# Side-chain swaps in a nanobody directed at death-on-curing protein

A helical glutamate, its charge set among leucine and isoleucine side chains, marks the site considered here on the target, the death-on-curing protein of Hyphomicrobiales. The surrounding surface is built from helices and neighbouring loops. All structures and binding effects described below are computed predictions, and none has been measured.

Target sequence: MSEPVWINVPLATDIHSEQLALFGGPAGLRDRALLESALARAPNKYVYGETDLAALAAAYAFGLARNHPFIDGNKRAAFGCMIVFLGLNDIDFDVEPAMAAAAILALAAGEVDEDGLTRWIRDNWPKGAAS

Starting nanobody (VHH) sequence: QVQLVESGGGMVQPGGSLRLSCAASGFYFRYRAMSWVRRAPGKGPEWVSDISSVRGKTYYADSVKGRFTISRDNAKNTLYLQMNSLKPEDTALYYCVKRKYFGRGEYDSWGQGTQVTVSS

The predicted pose of the binder on its target:
């Protein structure tokens, strides 16, 4: 398996901006260092042996939801980066919007941990997709 | 500012071939799924083909499978459509389209289009 395509700061900012265009909310990055830290989580896990794309996608969602780097739309950016990461790595992850919203809210509320989110992604893995 | 500039259209006889190009700028081309969409005279848009971002996975409408090939060159920020075995029903204005990250099947930005005319 080749190394995953990672999300960098310019791409995450573009994903966040597209989420705001779709759903509204004030623009802006509150703390660039918190964004960088959130985006480093998945590549760091990979360096230490994590090759599961679902776990790496969950790391993006967890990092962004926890770190709150944007003025607004952090939960949507967390979900957006998770979905885009999977798509960049050829996993067409498609769940009902209500299920996606519930999963991200549960993560933000501490009702599900990062491993729980990983399992949720795998439970909803697209049919026929490679792992 | 996003720019998508198509070229390579023209007139061709049935059975002929054309190669369309789309020069892209003003966005992270490498990270964007791209599409070709066509509009025949008097008709709405018809999806032709998709190509995924970095890894380049391809998808085709049934009407063009086996005849058309989508490709991309991320180093040159260019999208291509090789069209073989052209038929009169392929006559259309062909658009290069940047896809949204979200909202599956949704189109974000369109080029001006390049005309393909297949006639005797």
């Amino acid at each position: 398996m080749s190394e995953p395509v990672w999300i960098n700061v310019p791409l995450a900012t573009d994903i966040h901006s597209e989420q705001l265009a779709l759903f509204g909310g004030p623009a802006g990055l509150r703390d660039r260092a918190l964004l960088e830290s959130a985006l480093a989580r998945a590549p760091n896990k990979y360096v230490y042996g994590e090759t599961d794309l679902a776990a790496l996608a969950a790391a993006y969602a967890f990092g962004l939801a926890r770190n709150h780097p944007f003025i607004d739309g952090n939960k949507r950016a967390a979900f957006g980066c998770m979905i885009v990461f999977l798509g960049l790595n050829d996993i067409d992850f498609d769940v009902e919007p209500a299920m996606a919203a519930a999963a991200i809210l549960a993560l933000a509320a501490g009702e599900v941990d990062e491993d729980g989110l990983t399992r949720w992604i795998r439970d909803n893995w697209p049919k026929g997709a490679a792992s | 500012q996003v720019q998508l500039v198509e070229s390579g259209g023209g007139m061709v006889q049935p059975g002929g071939s054309l190669r369309l190009s789309c020069a892209a700028s003003g966005f992270y081309f490498r990270y964007r799924a791209m599409s070709w969409v066509r509009r025949a005279p008097g008709k709405g848009p018809e999806w032709v083909s998709d190509i995924s971002s970095v890894r380049g996975k391809t998808y085709y409408a049934d009407s063009v499978k086996g005849r058309f090939t989508i490709s991309r060159d991320n180093a040159k920020n260019t999208l291509y459509l090789q069209m073989n075995s052209l038929k009169p029903e392929d006559t259309a204005l062909y658009y290069c389209v940047k896809r949204k990250y979200f909202g599956r099947g949704e189109y974000d930005s369109w080029g001006q289009g390049t005309q393909v005319t297949v006639s005797s």

Each step applies one or two swaps to the parent sequence, meaning the best design up to that point. Swaps are always in the binder, whose recognition loops are called CDR1, CDR2 and CDR3.

## 1. R32→Y and R55→G

Binder R32, in CDR1, forms salt bridges with target D14 and E18. Binder R55, in CDR2, hydrogen-bonds to target S2 and N89 and lies against D90, pairing with its charge. In terms of predicted binding, the double swap is a large setback from the parent sequence, and it is dropped.

The variant cannot be placed reliably on the target, so its contacts are unknown. Removing positive charge opposite acidic residues is a plausible cause, although the share of each swap is unresolved.

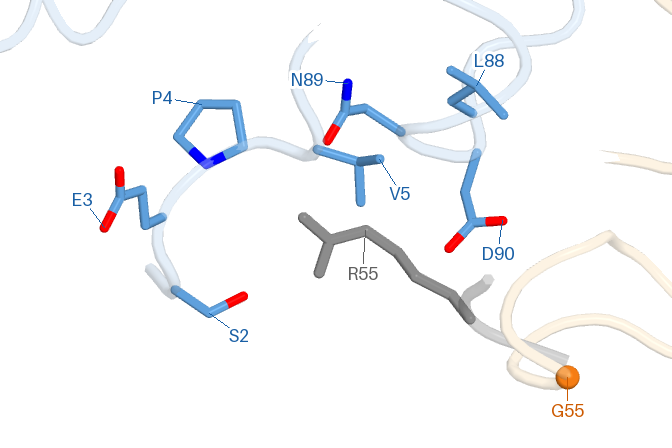
Close-up of R55→G with the variant laid onto the parent's pose, showing the old side chain in gray, the new one in orange, and target residues including S2, N89 and D90 in blue. Here and below, any dashes link polar atoms that lie close in one sampled model; the text counts only contacts that most of the models share.

## 2. S52→R and K100→L

Binder S52, in CDR2, only grazes target D90, and binder K100, in CDR3, is similarly marginal at target E18 and L22. By the model's reckoning, this variant is a stronger binder than the parent sequence, and both swaps are carried forward.

R52 forms a salt bridge with target D92 and a hydrogen bond to the backbone of G87, while L100 rests against target E18. Among other gains, binder Y59 now hydrogen-bonds to target D92. Arginine probably reaches an acidic loop that serine cannot, and leucine may suit the aliphatic part of the glutamate, but this step does not separate the two.

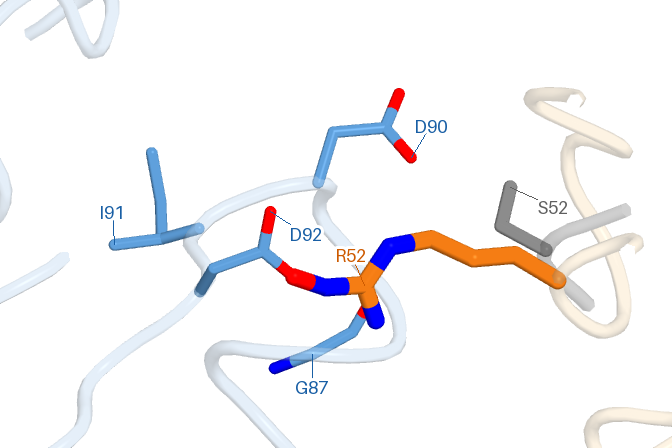
S52→R beside target G87, D90, I91 and D92.

## 3. Y101→L

Binder Y101, in CDR3, lies across target L11, D14, I15, E18 and V84, with a hydrogen bond to D14 and a backbone hydrogen bond to E18. With Y101→L, affinity for the target is expected to fall sharply, so tyrosine stays.

Leucine keeps most of these contacts but loses target V84 and the hydrogen bond to D14. Hydrophobic character alone seems insufficient here, as leucine has neither the reach of the ring nor its hydroxyl.

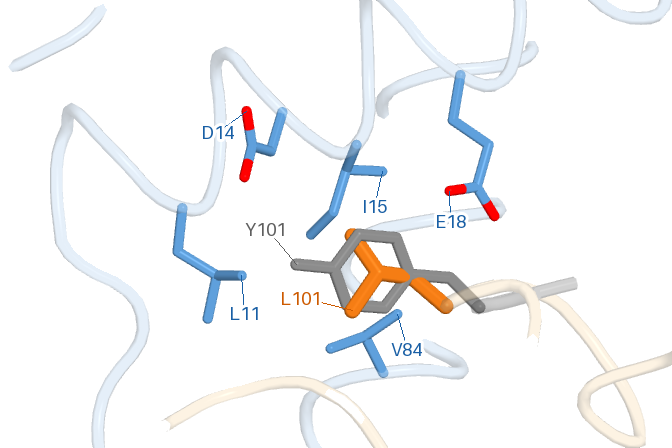
Y101→L among target L11, D14, I15, E18 and V84.

## 4. R32→E and S53→P

Binder R32 pairs with target D14 and E18, whereas binder S53, in CDR2, just brushes target L88. Predicted binding under these swaps is severely impaired, and neither is kept.

No dependable arrangement of the complex emerges. A glutamate facing the target's carboxylates would turn attraction into repulsion, and proline could distort CDR2 by restricting its backbone. Either effect, or both, could be responsible.

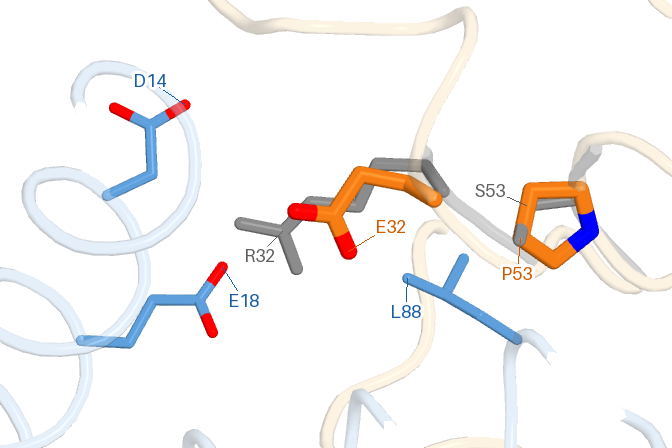
R32→E and S53→P with target D14, E18 and L88.

## 5. R52→Y

Binder R52 holds target D92 through a salt bridge and the backbone of G87 through a hydrogen bond. For modelled binding, R52→Y is a move backward from the parent sequence, which remains in place.

Tyrosine finds no lasting partner. Binder Y59 also loses its hydrogen bond to target D92, and binder R55 loses its contacts with target E3 and V5. This single swap suggests that the arginine contributes in its own right, perhaps by steadying the rest of CDR2 as well as supplying charge.

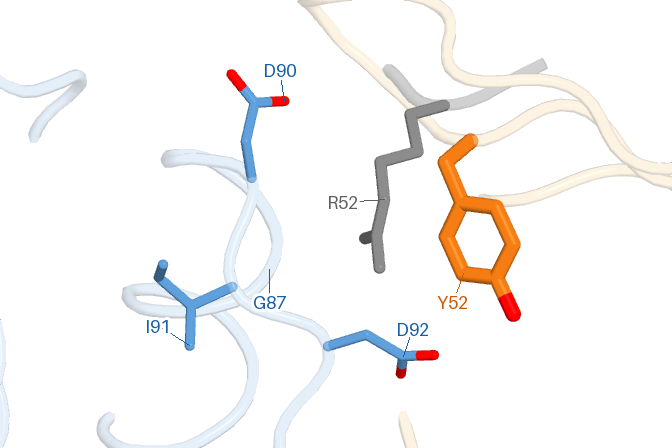
R52→Y next to target G87, D90, I91 and D92.

## 6. R52→F and R55→S

Binder R52 engages target G87 and D92. Binder R55 lies against target V5 and D90 and hydrogen-bonds to N89 and the backbone of E3. The model rates this variant a much weaker binder than the parent sequence, and both arginines are retained.

F52 makes no persistent contact, S55 scarcely reaches target D90, and binder Y59 again loses its bond to target D92. Small packing gains in the other binder loops apparently cannot offset the loss of long, cationic hydrogen-bond donors from CDR2.

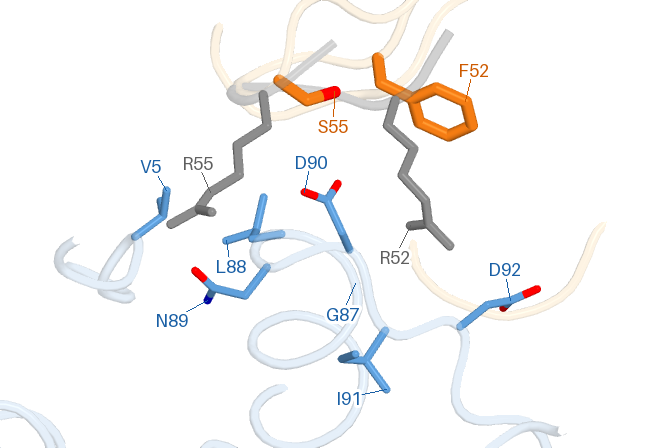
R52→F and R55→S with target residues including V5, G87, N89, D90 and D92.

## 7. F102→M

Binder F102, in CDR3, sits against target I15, E18, Q19, L22 and G80 and makes a backbone hydrogen bond to E18. In the event of F102→M, predicted affinity stays about level, and the parent sequence keeps phenylalanine.

Methionine retains target Q19 and G80 and trades the other contacts for F79 and I83. One set of largely nonpolar contacts appears to substitute for another, which implies that an aromatic ring is not required here.

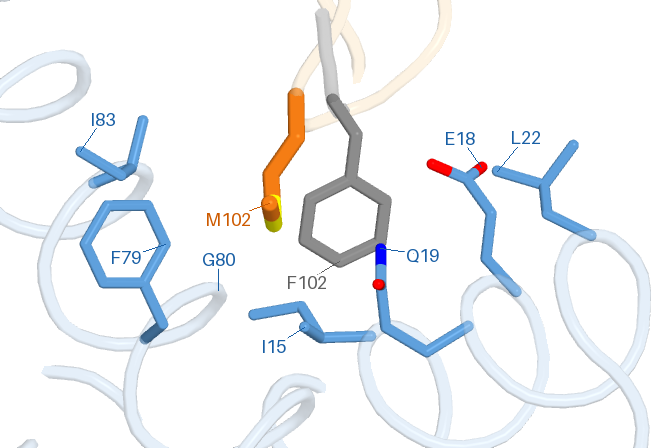
F102→M amid target I15, E18, Q19, L22, F79, G80 and I83.

## 8. A33→V

Binder A33 follows R32 in CDR1 and has no consistent contact with the target. Computed binding under A33→V is improved, and valine joins the parent sequence.

Valine makes no steady contact either, so direct interactions do not explain the gain. New packing appears elsewhere, with binder K57, Y59 and F102 meeting target D90, D92 and R76, respectively. The larger, branched side chain may adjust how the binder's loops sit.

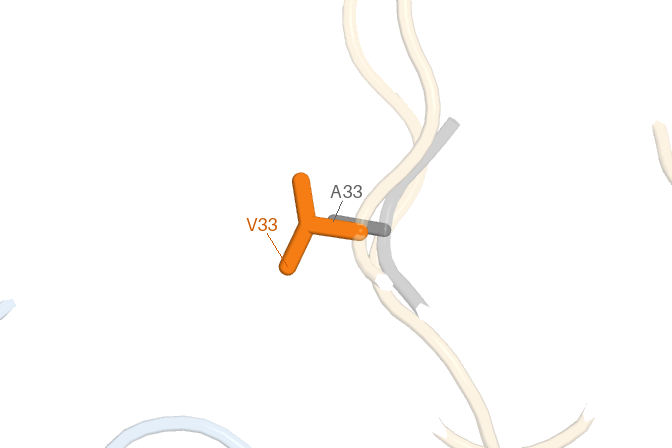
A33→V, with no target residue near enough to be drawn.

## 9. Y101→L and F102→T

Binder Y101 spans target L11, D14, I15, E18 and V84, while binder F102 now touches target I15, E18, Q19, L22, R76, F79 and G80. In terms of predicted binding, the pair is a loss relative to the parent sequence and is set aside.

L101 again lacks target V84 and the hydrogen bond to D14. T102 covers less surface, resting on target G80, but adds hydrogen bonds to E18 and Q19. Given step 3, the missing tyrosine is a likely contributor to the decline.

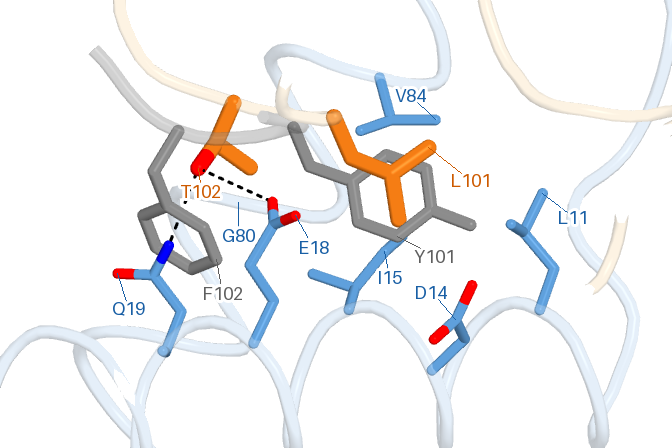
Y101→L and F102→T with target L11, D14, I15, E18, Q19, G80 and V84.

## 10. Y101→L

This swap is now made alone in the parent carrying V33, where binder Y101 still bonds to target D14 and E18 and covers L11, I15 and V84. By the model's reckoning, the variant binds far more weakly than the parent sequence, and it is discarded.

Leucine loses target L11 as well as V84 and the D14 hydrogen bond, and neighbouring binder F102 withdraws from target L22 and R76. The penalty exceeds that of step 9, hinting that threonine at 102 softens the loss of tyrosine.

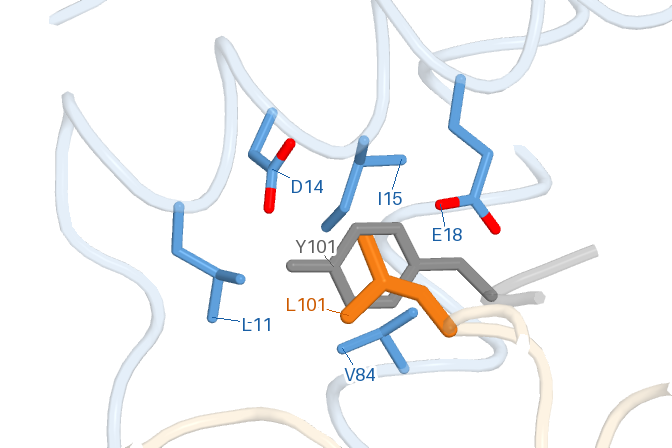
Y101→L facing target L11, D14, I15, E18 and V84.

## 11. F102→K

Binder F102 lies between the target helix bearing I15, E18, Q19 and L22 and the stretch bearing R76, F79 and G80. With F102→K, affinity is predicted to drop steeply, and the swap is not adopted.

The model finds no trustworthy placement for this variant. Although target E18 is nearby, lysine would bring a charge into largely nonpolar surroundings close to target R76. The cost of stripping water from that charge may outweigh any ion pairing.

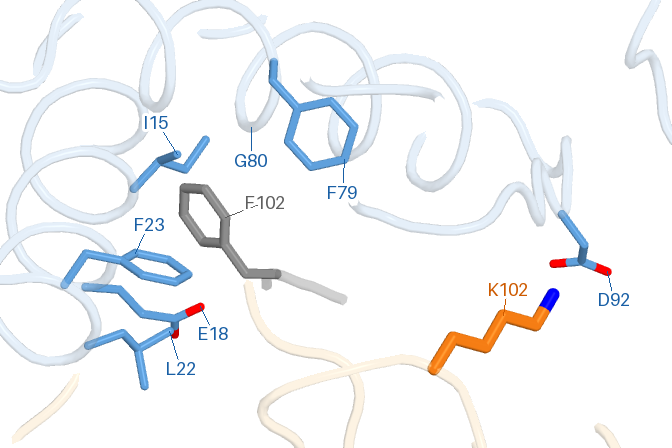
F102→K, laid onto the parent's pose, with target residues including I15, E18, L22, F79 and G80.

## 12. V54→S and Y101→L

Binder V54, in CDR2, leans on target V5, and binder Y101 occupies its site between target L11, D14, I15, E18 and V84. Modelled binding under these swaps is greatly impaired, leaving the parent sequence unchanged.

The bound geometry is too uncertain for contacts to be assigned. Y101→L is already very costly alone, so any further penalty from setting a polar serine against target V5 cannot be distinguished.

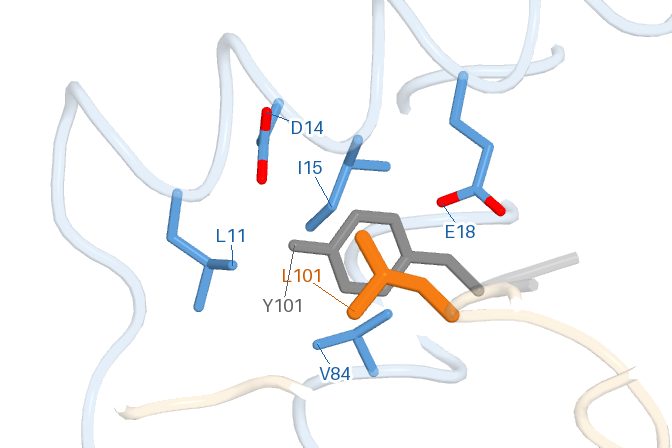
Y101→L shown with target L11, D14, I15, E18 and V84.

## 13. Y101→F

Binder Y101 combines ring packing on the target helices with a hydrogen bond to target D14, and phenylalanine is the same side chain without the hydroxyl. In terms of computed binding, Y101→F falls behind the parent sequence, so tyrosine is retained.

F101 preserves the packing, including target V84, and the backbone bond to E18, but cannot hydrogen-bond to D14. The decline is milder than with leucine alone, suggesting that the ring and the hydroxyl each contribute.

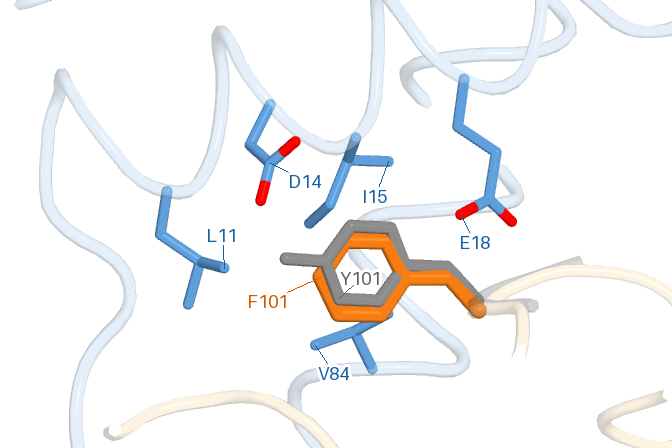
Y101→F against target L11, D14, I15, E18 and V84.

## 14. K57→Q

Binder K57, in CDR2, lies along target D90 and forms a salt bridge with D92. The model judges the K57→Q variant a weaker binder than the parent sequence, and lysine stays.

Glutamine only skims target D90 and has no charge to offer D92. Binder R55 gains a salt bridge with target D90, but binder R52 and Y59 lose packing. This acidic loop seems to prefer a cation to a neutral polar group.

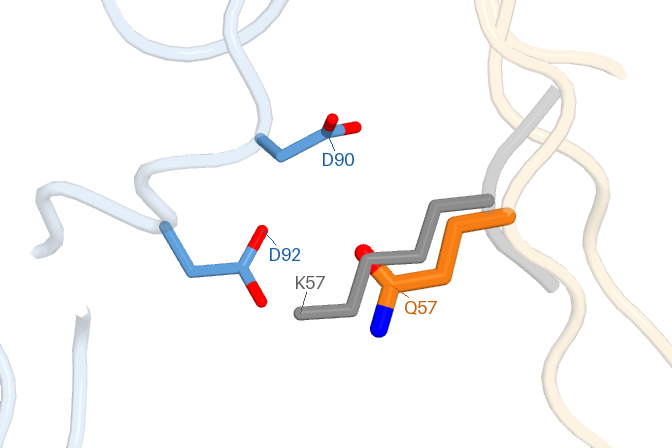
K57→Q near target D90 and D92.

## 15. R32→V

Binder R32, the salt-bridge partner of target D14 and E18, is here changed on its own. In the event of R32→V, affinity is expected to decrease markedly, and the swap is rejected.

Valine, short and uncharged, makes no sustained contact with the target, and some CDR2 packing also disappears. The result supports the inference that charge pairing at position 32 is central, consistent with steps 1 and 4.

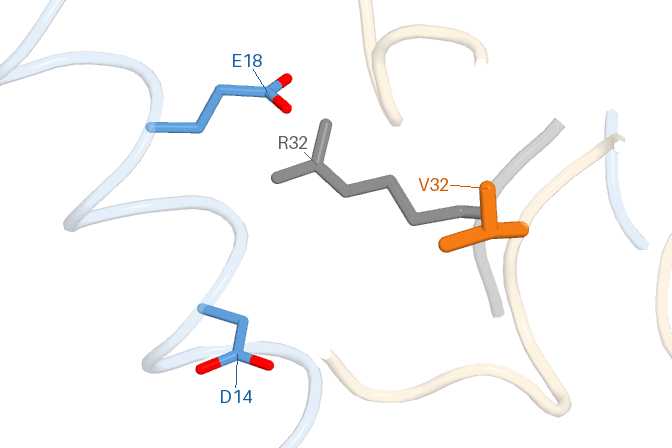
R32→V opposite target D14 and E18.

## 16. R32→Y and Y101→L

Binder R32 and Y101 converge on target D14 and E18, the former through salt bridges and the latter through packing and hydrogen bonds. Predicted binding under the two swaps is heavily impaired, and neither is carried forward.

Y32 hydrogen-bonds to target D14 but cannot replace the salt bridges, and L101 lacks target V84 and its own bond to D14. A hydroxyl supplied from CDR1 apparently does not make up for these losses.

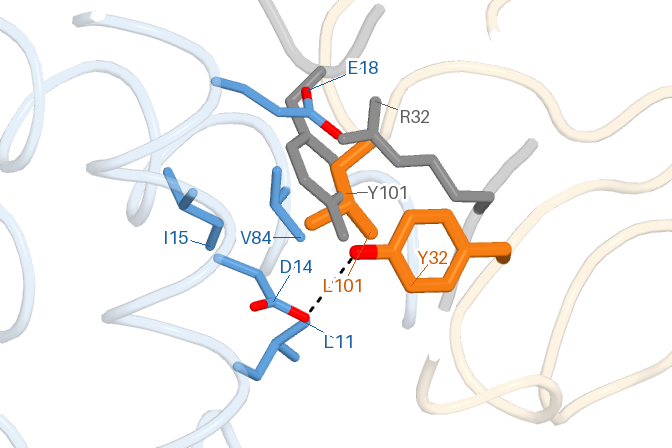
R32→Y and Y101→L around target L11, D14, I15, E18 and V84.

## 17. R99→N and F102→T

Binder R99, in CDR3, has no stable target contact, while binder F102 touches target I15, E18, Q19, L22, R76, F79 and G80. In terms of predicted binding, the pair is an improvement over the parent sequence, and both swaps are adopted.

N99 likewise has no steady partner, and T102 settles against target F79, G80 and I83. Binder R104 loses its hold on target D94, so the contacts offer no clear explanation. Compact threonine may fit this patch well, or asparagine may favor a suitable CDR3 shape, but neither swap can be credited alone.

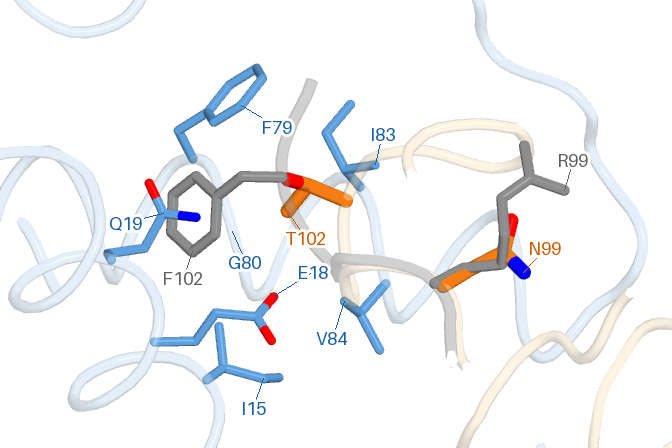
R99→N and F102→T with target residues including E18, Q19, F79, G80 and I83.

## 18. R52→S and T102→F

Both swaps restore starting residues. Binder R52 rests on target G87 and pairs with D92, and binder T102 contacts target F79, G80 and I83. By the model's reckoning, this variant is a far weaker binder than the parent sequence, which stands.

S52 hardly reaches target D90, and binder K57 and Y59 both lose target D92. F102 keeps the threonine's partners and adds target Q19. Disruption of the network around target D92 is a plausible cause, echoing step 5, although an effect at position 102 is not excluded.

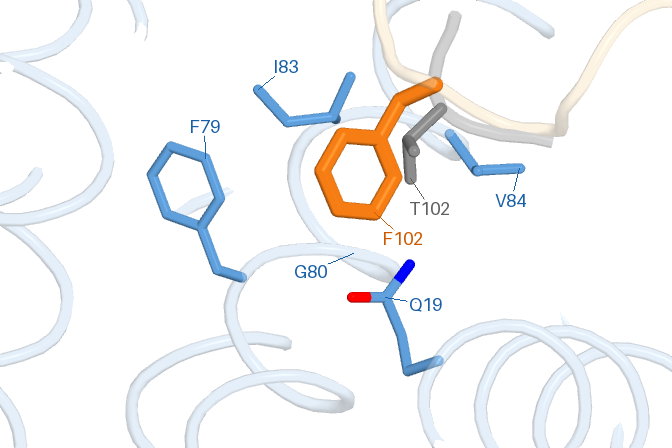
T102→F beside target Q19, F79, G80, I83 and V84.

## The resulting design and the target's preferences

The best design is that of step 17. It carries A33→V, S52→R, R99→N, K100→L and F102→T, has a confidently modelled interface, and is predicted to bind far better than the starting nanobody.

Final sequence: QVQLVESGGGMVQPGGSLRLSCAASGFYFRYRVMSWVRRAPGKGPEWVSDIRSVRGKTYYADSVKGRFTISRDNAKNTLYLQMNSLKPEDTALYYCVKNLYTGRGEYDSWGQGTQVTVSS

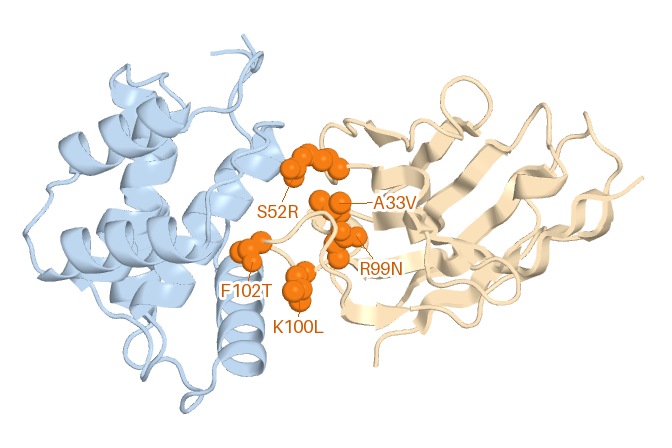
The whole final complex, with the target in pale blue, the binder in pale orange, and side chains that differ from the start as orange spheres.

The predictions favor a binder that meets two acidic regions with positive charge and covers the nonpolar surface beside them. Target D14 and E18 call for arginine at binder position 32 and tyrosine at 101, whose ring reaches target L11, I15 and V84 while its hydroxyl bonds to D14. The target loop around D90 and D92 favors long cationic side chains at binder positions 52 and 57. Binder R55, Y59 and R104 also contact this loop, though their individual contributions are untested.

Binder position 102 is more permissive, accommodating phenylalanine, methionine or, alongside N99, threonine near target G80. Valine is favored over alanine at binder position 33, probably indirectly, and binder L100 fits against target E18 and L22, though it is never assessed alone. The predictions argue against neutral or acidic replacements for the binder's cations at 32, 52 and 57, against removing the ring or hydroxyl at 101, and against lysine at 102.